Scientist: A leucine on a loop, just past the end of a strand, marks one edge of this site on an AsnC family transcriptional regulator from Alphaproteobacteria.

The target is: MNANSMLDDIDRRLIEALQDDARLSYRALGRRIGLSQPAVADRVRRLEEAGVVKGYRARVDRGSAGLPITAFLRVTCAGDRFQAIQRLARELPAVLECHHISGEACFMVKVAEASLAGLERTVERFREHGETVSSVVLSSVVEDKPPSLQ

The starting binder, a 91-residue minibinder, is: SEEAARRGQALVNEALANFLAFLRALFGGASDEEIRRRLRRFQAAAERKLTASTDPSYRRQVKFLVRIAMQQIEQAGFPASEDEMRRLRSM

Co-folded model of the target and the binder:
């Protein structure tokens, strides 16, 4: 049984509405979906408890928040370095994402930095564990788009 | 001095600005001639900084930009001349 067989159409509509505006009250969600407030509350709670809705966060424009530099680091390493790189990625506040990927690179790491000096320091930390190639983000065409559940 | 530190930071900022302009041309569909023009401006800015400053932090930042530029030239397949690549490697 796959994850989609656990969600009905109402669940999907609720998730879409929450992805559009998570500050909507259960009453407002109910008006939008065609459900009573208690029915919405029950469904949202179930989705949260099941881990389908993992939480709520403010989305932040990093440029406005003093983090104008975004880069992707491609780290190529031997297998005995995997644990060290994973630990480093968890420790460094600049790391937004770290993915173990197939192909030539071992990890794809997304970082946000306030300065070139910060980026250089972060890159050097990863270079301690493997060859590291930096790609500076010139623009972000699409970022954090809500997934389609349909 | 404060003036020397301000001048050093201004040179790093200049190198970064030229670096980004070069990358935008390299990956933005500009002509080879425009890409080469931007590369040479970045090289000149980087050379000025490395000549003008003994501050290890500013020098590391400039050399870091040079390393990225060389990596990106290779990934883009841009036909940089032997002289252009030699200048970058020597920094």
């Amino acid at each position: 049984m796959n994850a989609n067989s656990m969600l009905d159409d109402i669940d999907r509509r609720l998730i879409e509405a929450l992805q559009d505006d998570a500050r909507l009250s259960y009453r407002a969600l109910g008006r939008r979906i065609g459900l009573s407030q208690p029915a919405v509350a029950d469904r949202v709670r179930r989705l949260e408890e099941a881990g389908v809705v993992k939480g709520y966060r403010a989305r932040v424009d990093r440029g406005s928040a003093g983090l104008p530099i975004t880069a992707f680091l491609r780290v190529t390493c031997a297998g005995d370095r995997f644990q060290a790189i994973q630990r480093l990625a968890r420790e460094l506040p600049a790391v937004l994402e770290c993915h173990h990927i197939s192909g030539e690179a071992c990890f794809m790491v997304k970082v946000a930095e306030a300065s070139l000096a910060g980026l250089e320091r972060t890159v050097e930390r990863f270079r301690e564990h493997g060859e590291t190639v930096s790609s500076v983000v010139l623009s972000s065409v699409v970022e954090d788009k809500p997934p389609s559940l349909q | 001095s404060e003036e020397a530190a301000r001048r050093g930071q201004a040179l790093v900022n200049e190198a970064l600005a030229n670096f980004l302009a070069f990358l935008r041309a390299l990956f933005g569909g500009a002509s080879d001639e425009e890409i080469r023009r931007r590369l040479r401006r970045f090289q000149a800015a980087a050379e000025r900084k490395l000549t003008a400053s003994t501050d290890p932090s500013y020098r590391r930042q400039v050399k870091f930009l040079v390393r990225i530029a060389m990596q990106q030239i290779e990934q883009a397949g841009f036909p940089a001349s032997e002289d252009e690549m030699r200048r970058l490697r020597s920094m």

What lies around that leucine, Leu138?

Colleague: The target offers a strand from Thr132 to Val136 and a helix from Leu116 to Arg127, which the binder meets with its first and third helices. Every structure is model-generated, and every binding effect is predicted from those interfaces, not measured.

Scientist: The first round is A4E+F64L. The binder's Ala4 has no steady contact, while Phe64, in its third helix, rests against the target's Leu116, Leu119, Glu120 and Val123. Favourable or unfavourable?

Colleague: Neither; the prediction is neutral, so the start remains our reference, the best design so far. Glu4 makes no lasting contact, and Leu64 keeps only Leu119 and Glu120. The binder's Arg60 gains a salt bridge to Glu120 and its Phe19 meets Val136, perhaps compensating.

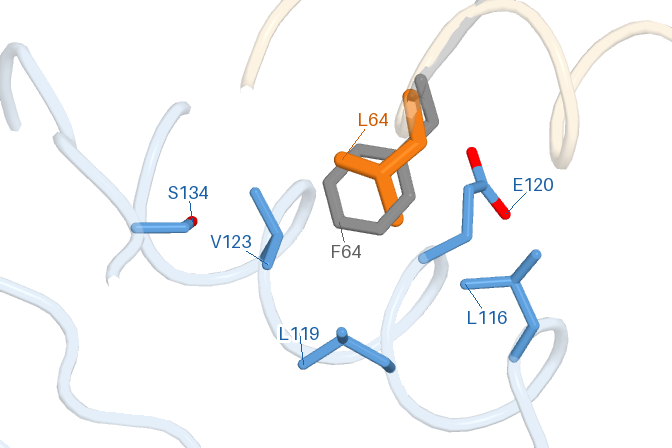
F64L beside target Leu116, Leu119, Glu120 and Val123, with the old side chain gray, the new one orange and target residues blue. Throughout, dashed lines are the polar contacts of just the one model drawn; some don't hold up in repeat predictions, and the text doesn't count them.

Scientist: Could F64Y+L65M boost binding? Leu65 shares the target's Leu116 with Phe64.

Colleague: No, predicted binding falls sharply, and no reliable pose emerges. A hydroxyl may be costly to bury on this largely nonpolar patch, but either replacement could be responsible.

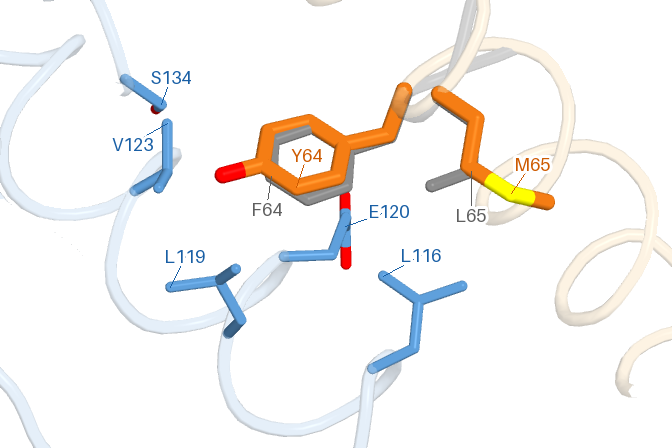
F64Y+L65M laid onto the reference pose, near target Leu116, Leu119, Glu120 and Val123.

Scientist: Would you expect R24Y+L65I to loosen the hold? Arg24, in the binder's first helix, lies against Leu138 and hydrogen-bonds to its backbone; Leu65 touches Leu116.

Colleague: Yes, the predicted hold loosens, and the placement is uncertain. Tyrosine may miss that backbone bond, or branched isoleucine may fit Leu116 poorly.

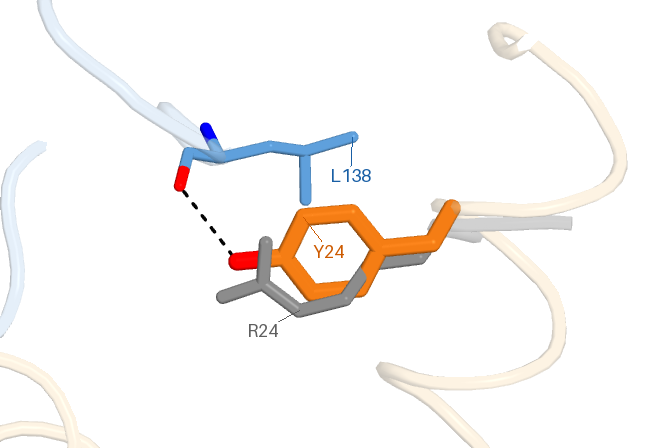
R24Y beside target Leu138.

Scientist: Would L23A+I68T destabilise the complex? The binder's Leu23 leans on Leu138, and its Ile68 on the strand's Ser134.

Colleague: Yes, it is predicted to be less stable, with no dependable pose. Both replacements remove nonpolar surface, a plausible cost that I can't assign to either alone.

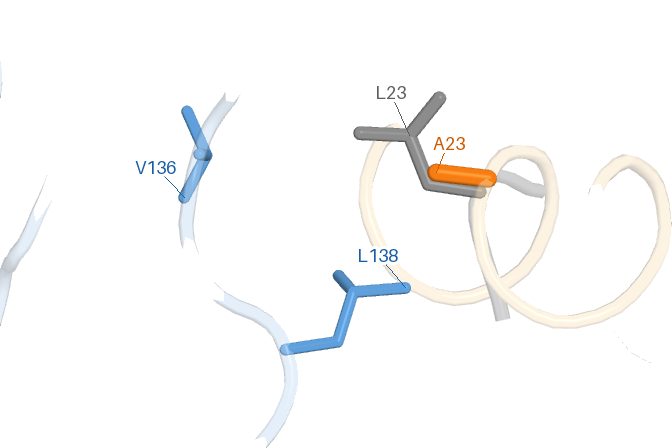
L23A beside target Val136 and Leu138.

Scientist: Is L20I+F64Y favourable or unfavourable? The binder's Leu20 only grazes Val136, while Phe64 sits on the target helix.

Colleague: Strongly unfavourable in the prediction, with the docking unresolved. Tyr64 now appears in two large losses, which makes it the suspect, though it hasn't been tried alone.

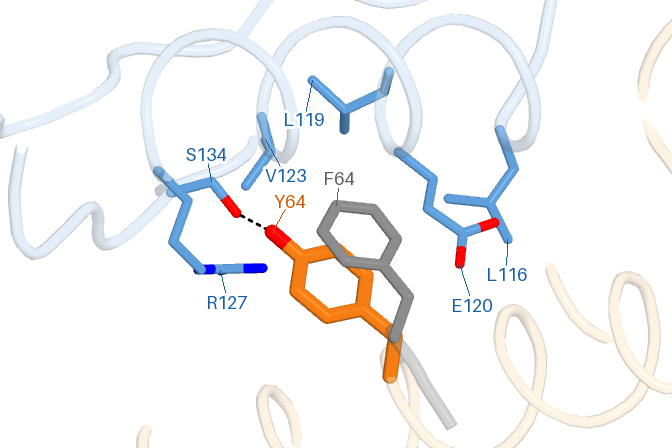
F64Y beside target Leu116, Leu119, Glu120, Val123 and Arg127.

Scientist: Could R67A raise affinity? The binder's Arg67 forms a salt bridge with Glu124, but also lies against the target's like-charged Arg127.

Colleague: No, predicted affinity drops, and the binder has no trustworthy placement. The salt bridge and long side chain are probably worth more than any relief from repulsion.

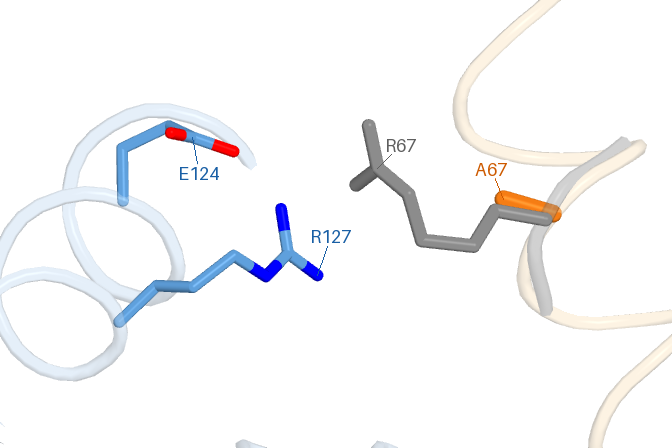
R67A beside target Glu124 and Arg127.

Scientist: Would L20I alone, changing that light touch on Val136, loosen the hold?

Colleague: No, the predicted hold is about the same, and the reference stays. Ile20 settles against Leu138 without evident benefit. That points more firmly to Tyr64 as the trouble in their pairing.

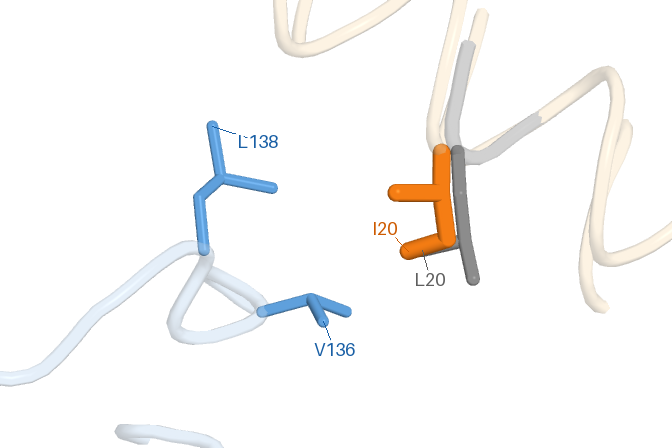
L20I beside target Val136 and Leu138.

Scientist: Would L23F+R67Q destabilise the complex? It replaces the leucine on Leu138 and the arginine paired with Glu124.

Colleague: Yes, the predicted destabilisation is large, and no convincing pose remains. Glutamine, like alanine, cannot make the salt bridge, and the bulkier Phe23 may also crowd the loop.

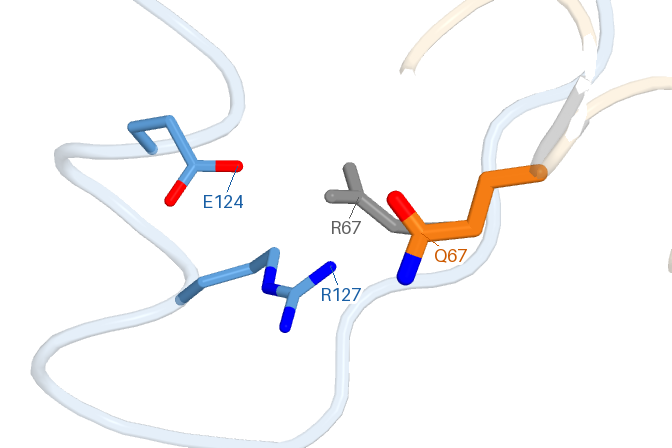
R67Q laid onto the reference pose, near target Glu124 and Arg127.

Scientist: Take F64W+Q71K, changing the ring on the target helix and the binder's Gln71, which touches Val133. Favourable or unfavourable?

Colleague: Very unfavourable, by prediction, and the binding mode is unclear. Tryptophan may be too big where phenylalanine and leucine fit, though a new charge beside Val133 could also hurt.

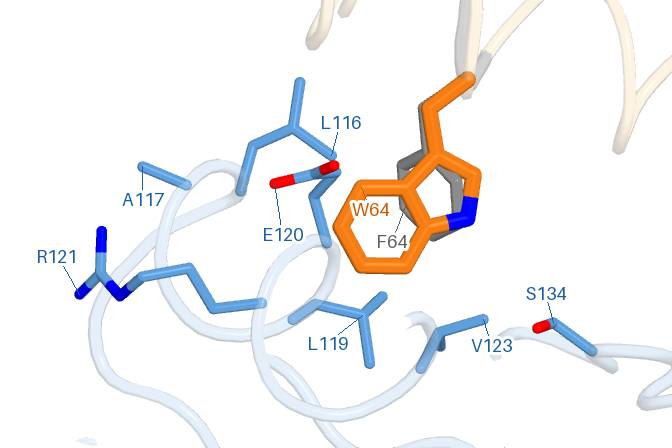
F64W laid onto the reference pose, near target Leu116, Leu119, Glu120 and Val123.

Scientist: Could Q75L boost binding? Gln75, in the binder's third helix, just brushes the target's Arg74, Val133 and Ser135.

Colleague: Yes, predicted binding improves, and this becomes the reference. Leu75 only skims Arg74 and Val133, but the binder's Gln71 gains a hydrogen bond to the Ser134 backbone. Leucine may favour the helix and help seat it along the strand.

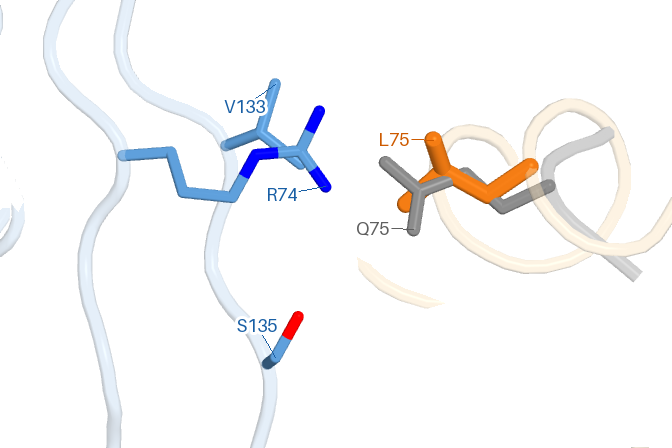
Q75L beside target Arg74, Val133 and Ser135.

Scientist: Would R67P+I68S loosen the hold? These binder residues contact Glu124 and Arg127, and Ser134, respectively.

Colleague: Yes, the predicted hold is far looser, without a settled pose. Proline removes the charge and tends to disrupt helices, while serine gives up nonpolar bulk; both could contribute.

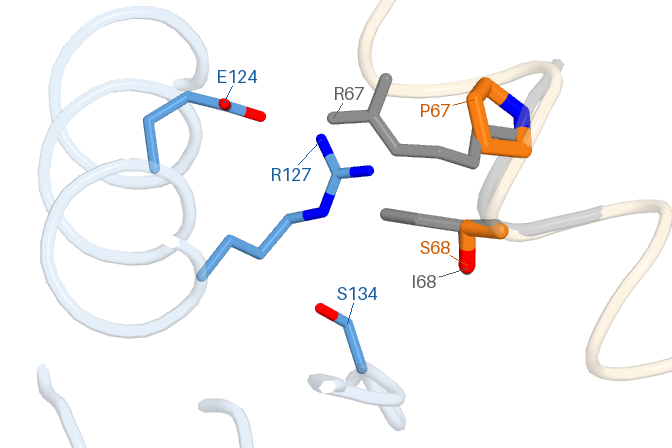
R67P+I68S laid onto the reference pose, near target Glu124, Arg127 and Ser134.

Scientist: Would L11M+R60H destabilise the complex? The binder's Leu11 has no steady target contact, and its Arg60 scarcely reaches Glu120.

Colleague: Yes, predicted stability falls, and the pose is in doubt. Such sparse contacts don't explain it, although histidine may weaken an attraction to Glu120.

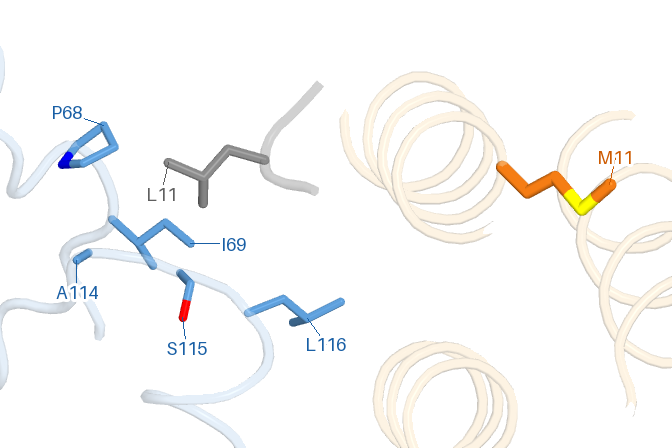
L11M laid onto the reference pose, near target Ile69, Ser115 and Leu116.

Scientist: Is L20Y+L23V favourable or unfavourable? In the reference, the binder's Leu20 lightly touches Val136 and Leu138, and Leu23 rests on Leu138.

Colleague: Favourable in the prediction, so both replacements join the reference. Tyr20 lies against Val136 and Leu138, while Val23 only brushes them. The smaller valine may make room for the ring to cover this nonpolar surface, but the gain belongs to the pair.

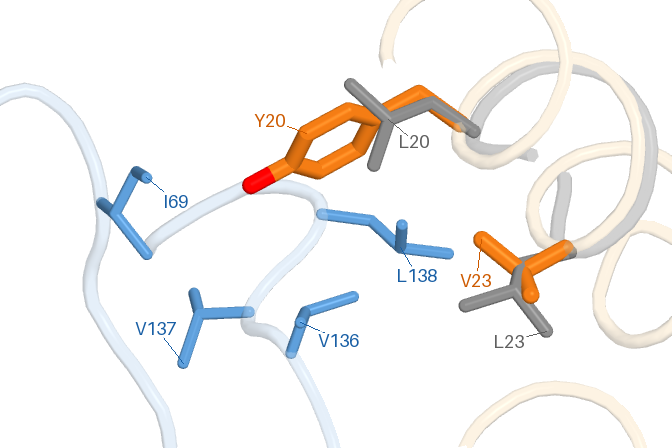
L20Y+L23V beside target Ile69, Val136, Val137 and Leu138.

Scientist: Could E14V+R40Q boost binding? They sit in the binder's first and second helices, neither in steady contact with the target.

Colleague: No, predicted binding stays level, and neither is kept. The new side chains also lack stable target contacts, which probably explains it.

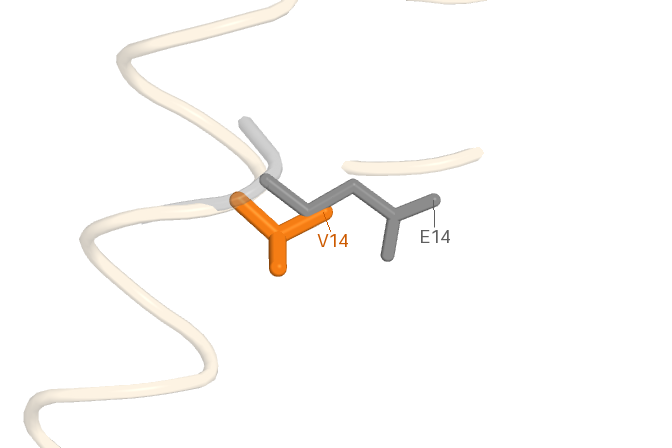
E14V, with no target residue close enough to draw.

Scientist: Would L65H, replacing the binder's leucine against Leu116, loosen the hold?

Colleague: Yes, the predicted hold loosens greatly, leaving no credible pose. This replacement stands alone, so the position matters: a polar ring probably makes a poor partner for Leu116. The earlier methionine and isoleucine variants also lost, so shape may count too, though each carried another change.

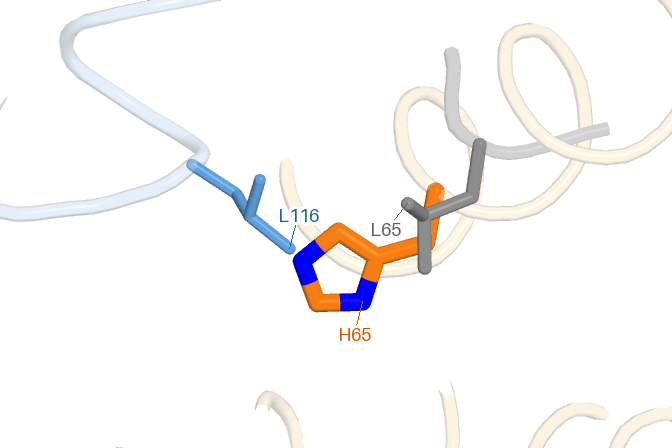
L65H beside target Leu116.

Scientist: Would V66A+I68V destabilise the complex? The binder's Val66 has no lasting target contact, and Ile68 sits on Ser134.

Colleague: No, the complex is predicted to be more stable, and this is the new reference. Val68 keeps the Ser134 contact, Ala66 has none, and the binder's Gln61 gains a hydrogen bond to the Ala117 backbone. Valine stays nonpolar, unlike threonine or serine, and may allow a closer fit; alanine may steady the helix. Their effects aren't separated.

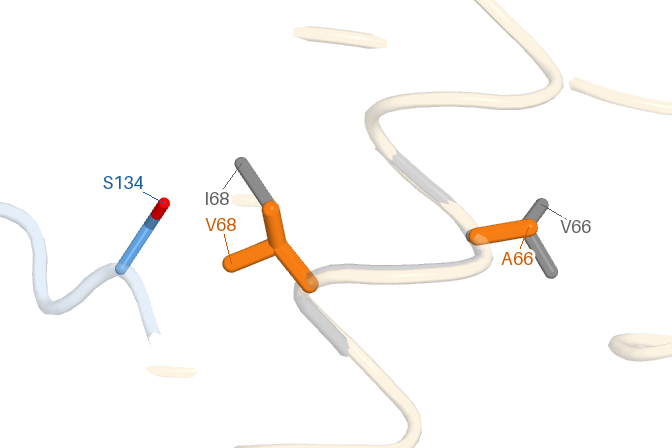
V66A+I68V, with target Ser134.

Scientist: Is F27R+K49M favourable or unfavourable? Neither Phe27, in the binder's first helix, nor Lys49, in its second, steadily touches the target.

Colleague: Favourable, as predicted, and both enter the reference. Arg27 just reaches Leu138, while Met49 makes no steady contact. That is too little to explain the gain.

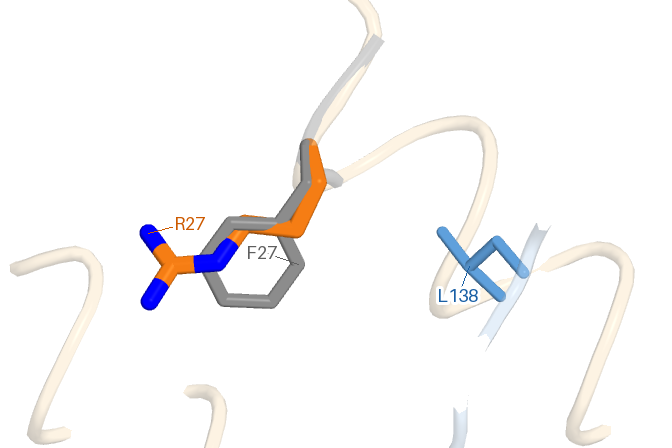
F27R beside target Leu138.

Scientist: Which design comes out best overall?

Colleague: That last one, carrying L20Y+L23V+F27R+K49M+V66A+I68V+Q75L. It is predicted to bind far better than the start, with a confidently modelled interface.

Its sequence is: SEEAARRGQALVNEALANFYAFVRALRGGASDEEIRRRLRRFQAAAERMLTASTDPSYRRQVKFLARVAMQQIELAGFPASEDEMRRLRSM

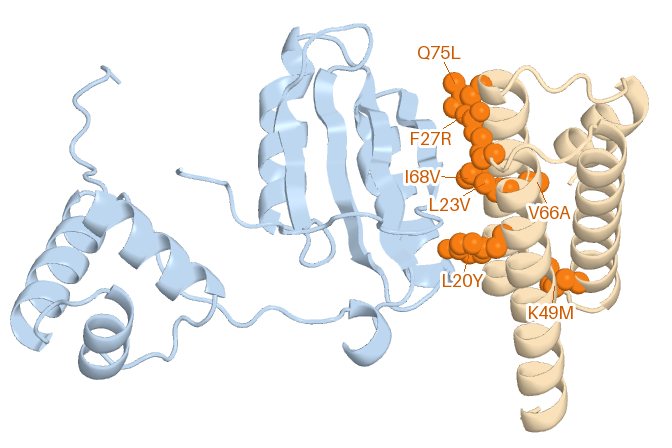
The final complex, with the target pale blue, the binder pale orange and side chains that differ from the start as orange spheres.

Scientist: So what does this target want from a binder?

Colleague: The predictions favour nonpolar cover at both ends of the site. On the target helix, the binder's Phe64 spans Leu116 to Val123, with Leu65 and Leu16 also on Leu116. Leucine appears tolerable at position 64. At the other end, the binder's Phe19, Tyr20 and Val23 cover Val136 and Leu138. Between them, a compact nonpolar Val68 suits Ser134, with Leu75 favoured at the edge.

Polar binder residues complete the modelled interface. Arg67 pairs with Glu124, Arg24 bonds to the Leu138 backbone, and Gln61 to that of Ala117. Along the strand, Gln71 bonds to the backbone of Thr132 and Ser134, and Gln72 to the Ser134 backbone and to Ser135.

The clearest things to avoid are histidine at binder position 65 and loss of the arginine at 67, followed by tyrosine at 64. Tryptophan at 64, alanine or phenylalanine at 23, tyrosine at 24 and small polar residues at 68 also look risky in the predictions, though only on the evidence of paired replacements.